The starting design was an 81-residue minibinder modelled against a helix-turn-helix transcriptional regulator from Leuconostoc, possibly a single domain of that protein.

Target sequence: MKLIHTLNPAFKSKYNLTINQYIRHKKILISKNLLFTTQLTLQDIANLVGFNSQSYFVSTFKLIVGQTPSEFRNNCKK

Starting design: MSRREVKEFLEKALSMSNEELRELYSALAENLSKLQKEARKAKGKDRRKKRREIRETALKMIMIFLILMERREREERRRNQ

Here is the predicted structure of the unmutated complex.
Amino acid sequence: MKLIHTLNPAFKSKYNLTINQYIRHKKILISKNLLFTTQLTLQDIANLVGFNSQSYFVSTFKLIVGQTPSEFRNNCKK
Amino acid sequence: MSRREVKEFLEKALSMSNEELRELYSALAENLSKLQKEARKAKGKDRRKKRREIRETALKMIMIFLILMERREREERRRNQ
């Protein structure tokens, strides 16, 4: 039992929580790159990567990155 | 972009080296900046056309980024094995 639990944590994580987290992290990685390399608006980026709204994009980005998209863009360009 | 245009771009991009992809990304980013400046000055039909070109250019940049990220992840898995 203990050995199976040790061997399977990553497998179970991939099939349940990590699939949704993986997709969201992919969207955030794309967004970070667009924030750094372009002058696209937050609305443009949210639409391009498939967030339902700009406000959901901003809150999700802050949750994962630790700062808002605007703060991230400003800090990277300095 | 149509499904066919996306497929054609992906097929071409997947055949390119990482260096070629980075160069294409940079060229697209420069074009995107120019299109954004032009869209701010344009009105009506011309503006809608520029906004469409901006979206298409950004989608190409996203596809290139995803290809480069997948290649990096694959290389990291190979190295860690």
């Amino acid at each position: 039992m203990k050995l199976i639990h040790t061997l399977n944590p990553a497998f179970k994580s991939k099939y349940n929580l990590t699939i949704n987290q993986y997709i969201r992290h992919k969207k955030i990685l794309i967004s970070k790159n667009l924030l750094f390399t372009t002058q696209l608006t937050l609305q443009d980026i949210a639409n391009l990567v498939g967030f339902n709204s700009q406000s959901y994009f901003v809150s999700t980005f802050k949750l994962i990155v630790g700062q808002t998209p605007s703060e991230f863009r400003n800090n990277c360009k300095k | 972009m149509s499904r066919r245009e996306v497929k054609e771009f992906l097929e071409k991009a997947l055949s390119m080296s990482n260096e070629e992809l980075r160069e294409l990304y940079s060229a697209l980013a420069e074009n995107l900046s120019k299109l954004q400046k032009e869209a701010r000055k344009a009105k009506g039909k011309d503006r809608r056309k520029k906004r469409r070109e901006i979206r298409e250019t950004a989608l190409k940049m996203i596809m290139i980024f995803l290809i480069l990220m997948e290649r990096r992840e694959r290389e990291e898995r190979r190295r860690n094995q």

The binder engaged the target through its second and third helices. Helix 3 covered a hydrophobic patch formed by target Leu29, Ile30, Leu34 and Leu48, flanked by salt bridges from binder Arg51 to target Asp44 and from binder Glu73 to target Lys26. Helix 2 lay along target Thr37 and the loop from Thr38 to Leu40. All structures and outcomes described here are computational predictions, untested by experiment.

The first variant, Glu73→Gly, removed the helix 3 side chain that paired with target Lys26. Interaction with the target was predicted to be strongly disfavoured, and the starting design was retained. No reliable binding arrangement emerged, perhaps because glycine both eliminated the salt bridge and destabilised the helix.

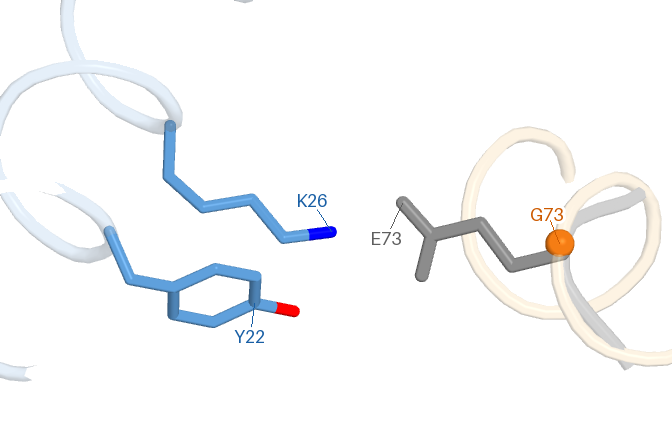
Glu73→Gly overlaid on the earlier pose near target Tyr22 and Lys26, with the old side chain gray, the new residue orange and target residues blue. These views use one predicted model apiece and draw its polar contacts as dashes; the discussion ignores those that don't recur across predictions.

Gln36→Leu replaced a helix 2 residue that hydrogen-bonded to the backbone of target Gln39. Predicted binding improved, and this became the best design so far. Leu36 rested against target Gln39 and Leu40, suggesting that nonpolar contact with the loop was worth more than the hydrogen bond.

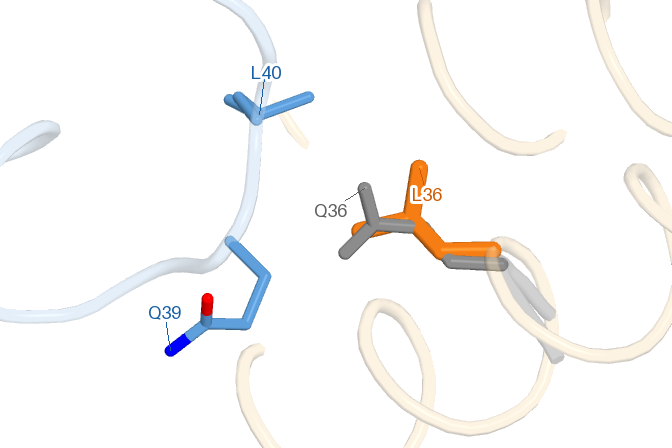
Gln36→Leu beside target Gln39 and Leu40.

Leu32→Phe enlarged a helix 2 residue lying against target Thr38 and Leu40. Modelled binding was greatly diminished, and the mutation was dropped. The binder could not be placed with confidence; the ring may have been too bulky to fit against the loop.

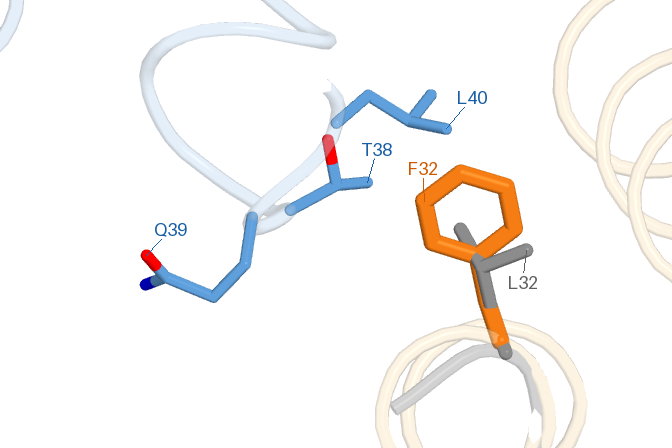
Leu32→Phe overlaid on the earlier pose, with target Thr38, Gln39 and Leu40.

Leu36→Tyr and Met69→Gln were tried together. Leu36 had touched target Gln39 and Leu40, and Met69, on helix 3, target Lys26 and Leu29. The expected effect on affinity was severely detrimental, and neither was kept. The complex was too uncertain to assign contacts, and the mutations' effects could not be separated.

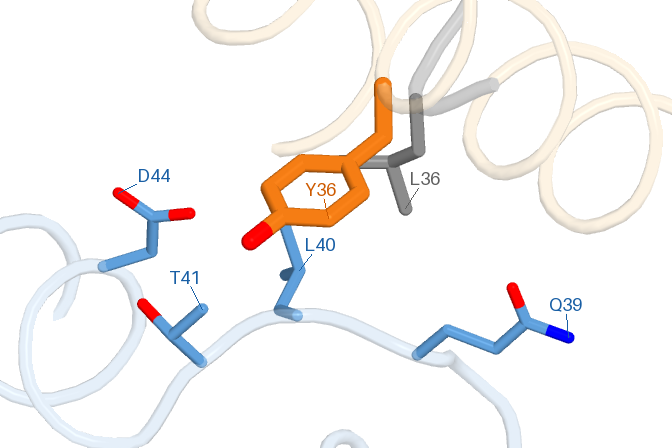
Leu36→Tyr with target Gln39, Leu40, Thr41 and Asp44.

Ile62→Phe altered the middle of helix 3, where isoleucine met target Ile30 and Leu34. The computed association was far weaker than in the best design so far, so isoleucine stayed. No dependable pose was found, plausibly because the larger ring held the helix away from the hydrophobic patch.

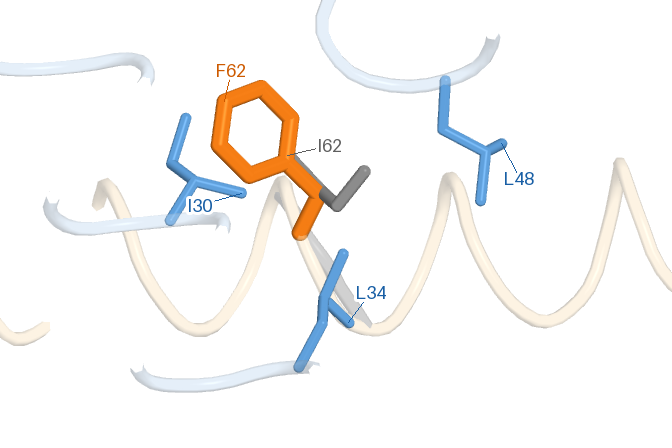
Ile62→Phe superimposed on the earlier pose, with target Ile30, Leu34 and Leu48.

The next variant combined Ala58→Val and Phe65→Tyr on helix 3. Ala58 had contacted target Leu48, and Phe65 target Leu29, Ile30 and Asn33. Interaction was predicted to be strongly disfavoured, and both were discarded. The binder's placement was uncertain; crowding at position 58, a buried hydroxyl at position 65, or both could have been responsible.

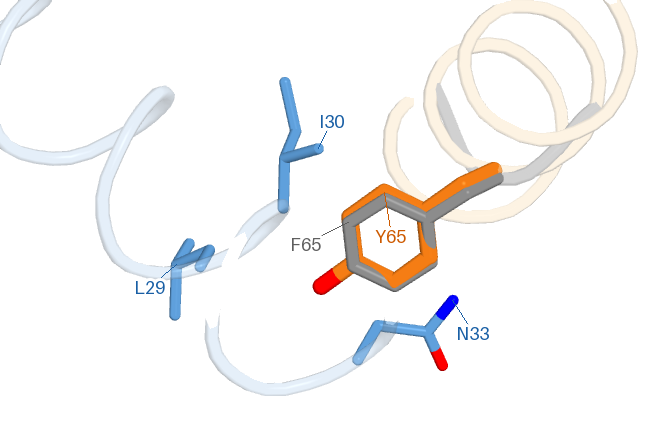
Phe65→Tyr overlaid on the earlier pose, with target Leu29, Ile30 and Asn33.

Ala58→Ile changed only the residue facing target Leu48. Predicted binding worsened sharply, and alanine was retained. The lack of a reliable pose, as in the valine-containing variant, suggested little room for a branched side chain here.

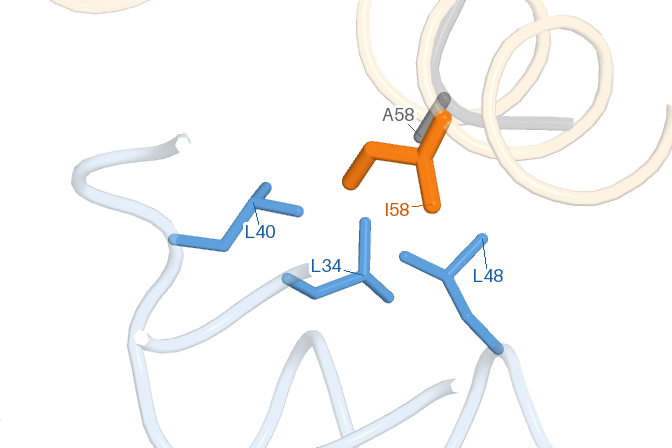
Ala58→Ile superimposed on the earlier pose, with target Leu34, Leu40 and Leu48.

Phe65→Leu removed the ring that lay over target Leu29, Ile30 and Asn33. Modelled binding was enhanced, and the mutation was carried forward with Leu36. The binder shifted, with Leu65 touching target Ile30 and Asn33. Binder Ile62 now reached target Leu48, while binder Tyr25 lost its hydrogen bond to target Asn33. The smaller side chain may have let helix 3 settle more snugly.

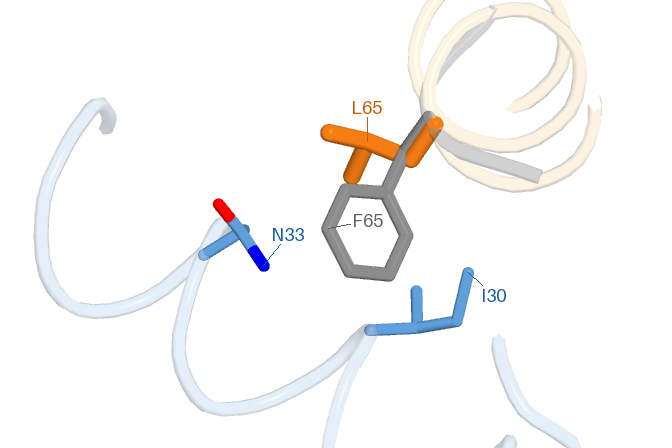
Phe65→Leu near target Ile30 and Asn33, with the old binder laid onto the new pose.

Met63→Ile affected a helix 3 residue without persistent target contact. Essentially no effect on affinity was expected, and methionine was kept. Isoleucine likewise made no lasting contact, consistent with a position outside the interface.

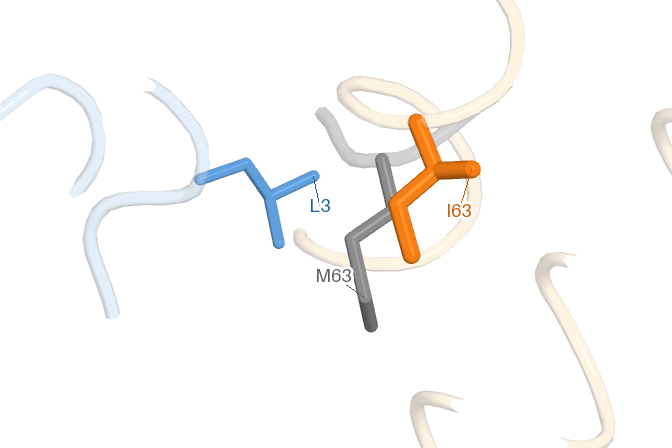
Met63→Ile with target Leu3.

Leu36→Phe introduced a ring where leucine met target Gln39 and Leu40. The computed association was weaker than in the best design so far, and leucine remained. Phe36 touched the same residues, but the binder moved and its Glu73 gained contact with target Tyr22. Accommodating a ring may have forced a poorer overall fit, which would also agree with the earlier tyrosine-containing variant.

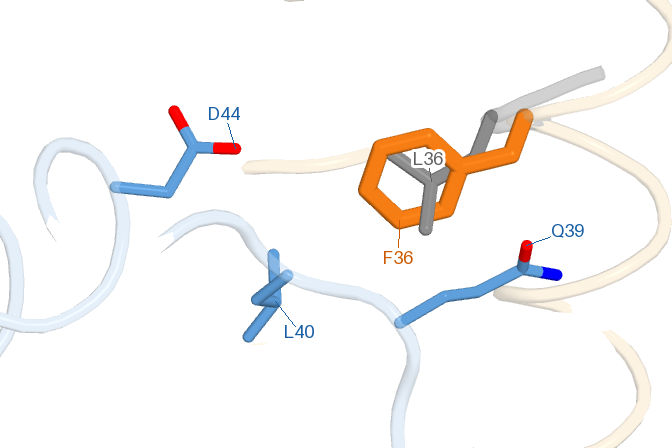
Leu36→Phe with target Gln39, Leu40 and Asp44.

Arg72→Lys exchanged basic residues at a helix 3 position that did not consistently touch the target. Interaction was predicted to be largely unaffected, and the mutation was not adopted. Lysine preserved the charge and also lacked a steady partner, which probably explained the tolerance.

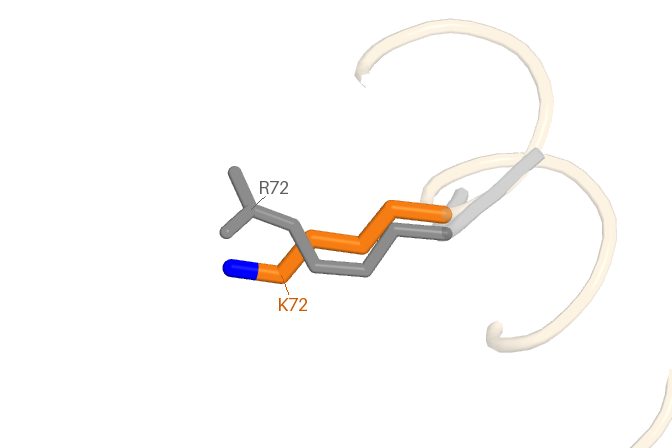
Arg72→Lys, with no target residue near enough to be drawn.

Glu19→Ala on helix 2 was paired with Ile67→Val on helix 3; neither original residue had a regular target contact. Predicted binding held about level, and the best design so far was unchanged. The replacements made no sustained contacts either, so both sites appeared peripheral.

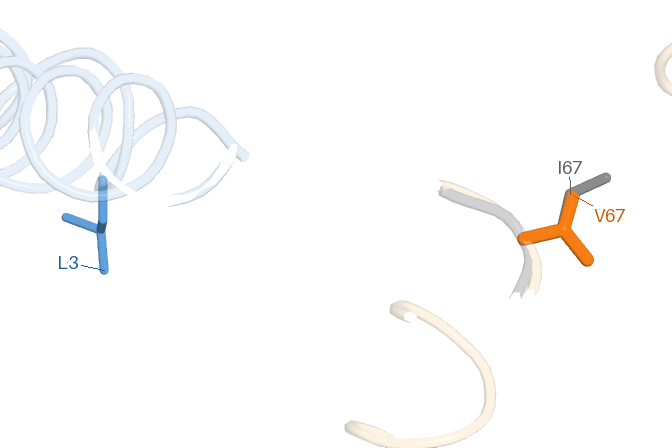
Ile67→Val with target Leu3.

Ser33→Asn on helix 2 was combined with Met69→Ser on helix 3. Ser33 had no stable target contact, whereas Met69 at this stage touched target Leu29 and Ile30. Modelled binding was enhanced, and both were carried forward. Binder Asn33 hydrogen-bonded to the backbone of target Thr37 and Gln39 and lay against Thr38 and Gln39, while binder Ser69 hydrogen-bonded to target Lys26. Binder Leu66 and Glu73 also gained contact with target Lys26 and Tyr22, respectively. The added polar anchoring probably helped, although neither mutation could be credited alone.

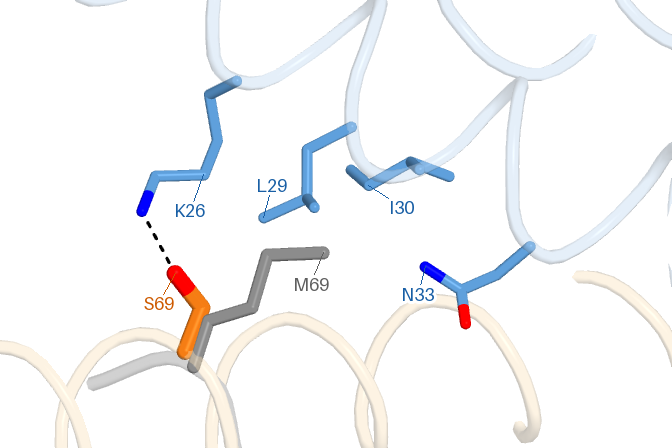
Met69→Ser with target Lys26, Leu29, Ile30 and Asn33.

Ser69→Glu put a negative charge in place of the hydroxyl bonded to target Lys26. Little effect on affinity was expected, and serine stayed. Glu69 formed a salt bridge with that lysine and touched target Leu29, but binder Leu66 and Glu73 no longer packed against target Lys26 and Tyr22, respectively. The gains and losses may have cancelled.

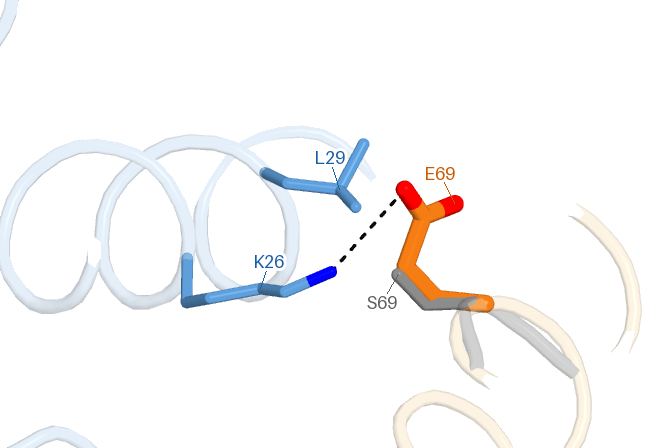
Ser69→Glu with target Lys26 and Leu29.

Binder Asn33→Leu and Arg55→Glu were introduced together. The asparagine had bonded to the backbone of target Thr37 and Gln39, while Arg55, on helix 3, only grazed target Leu48. The computed association was much weaker than in the best design so far, and both were rejected. No trustworthy pose emerged. Leucine's side chain cannot form hydrogen bonds, and the charge reversal may also have been costly, but the cause was not isolated.

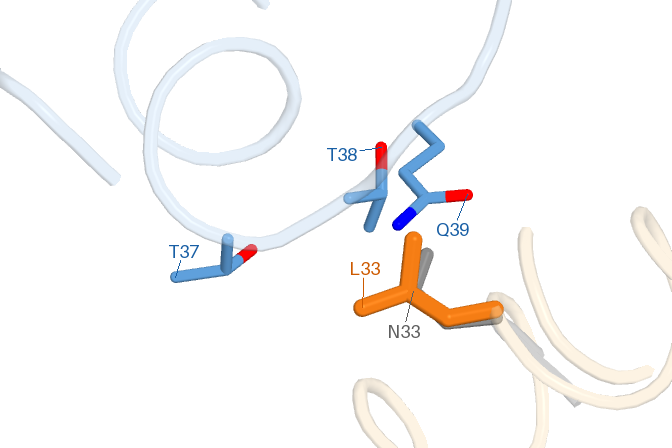
Binder Asn33→Leu overlaid on the earlier pose, with target Thr37, Thr38 and Gln39.

Leu65→Ile moved the branch point of a side chain touching target Ile30 and Asn33. Interaction was predicted to be about the same, and leucine was retained. Ile65 additionally reached target Leu29, binder Tyr25 bonded to the backbone of target Asn33, and binder Met61 met target Thr38. These gains were apparently offset as binder Ile62, Ser69 and Glu73 lost packing against target Leu48, Lys26 and Tyr22, respectively.

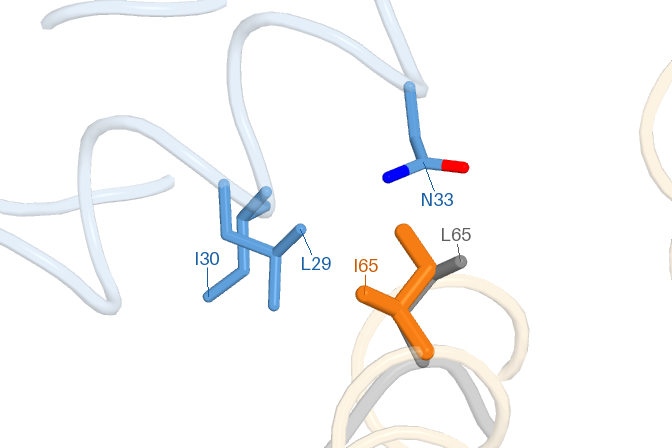
Leu65→Ile with target Leu29, Ile30 and Asn33.

Arg40→Met accompanied Ile62→Ala. Arg40, on helix 2, had only brushed target Gln39, whereas Ile62 contacted target Ile30, Leu34 and Leu48. Predicted binding worsened greatly, and neither was kept. Met40 had no steady contact, and Ala62 scarcely reached target Ile30 and Leu48. Binder Leu59 gained contact with target Leu48, and binder Met61 with target Leu34 and Thr38, but binder Asn33, Ser69 and Glu73 each lost packing. A gap in the hydrophobic centre was the likelier cause, though Ile62→Ala was not tested alone.

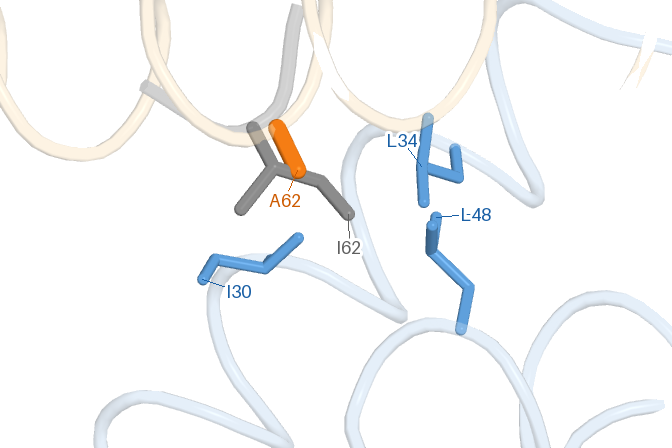
Ile62→Ala with target Ile30, Leu34 and Leu48.

The best design overall carried Ser33→Asn, Gln36→Leu, Phe65→Leu and Met69→Ser. Its interface was modelled with confidence, and its predicted binding was far better than that of the starting design.

Final design: MSRREVKEFLEKALSMSNEELRELYSALAENLNKLLKEARKAKGKDRRKKRREIRETALKMIMILLILSERREREERRRNQ

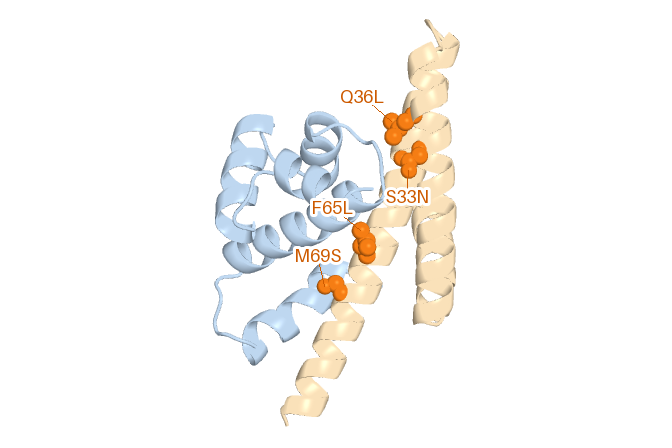
The final complex, with the target pale blue, the binder pale orange and side chains that differ from the start shown as orange spheres.

The predictions favoured a binder with closely fitted aliphatic side chains at the centre of its interface. On helix 3, these were a small Ala58 against target Leu48, Ile62 across target Ile30, Leu34 and Leu48, and leucine or isoleucine at position 65. On helix 2, Leu32 and Leu36 suited the target loop. Polar residues bordered this centre: binder Glu73 and either serine or glutamate at position 69 engaged target Lys26, and binder Asn33 bonded to the backbone of target Thr37 and Gln39. Binder Tyr25 and Arg51 paired with target Thr37 and Asp44 but were never varied. The predictions argued against aromatic rings at binder positions 32, 36, 62 and 65, added bulk at 58 and glycine at 73. Less certainly, because the evidence came from paired mutations, they also disfavoured alanine at 62 and leucine at 33.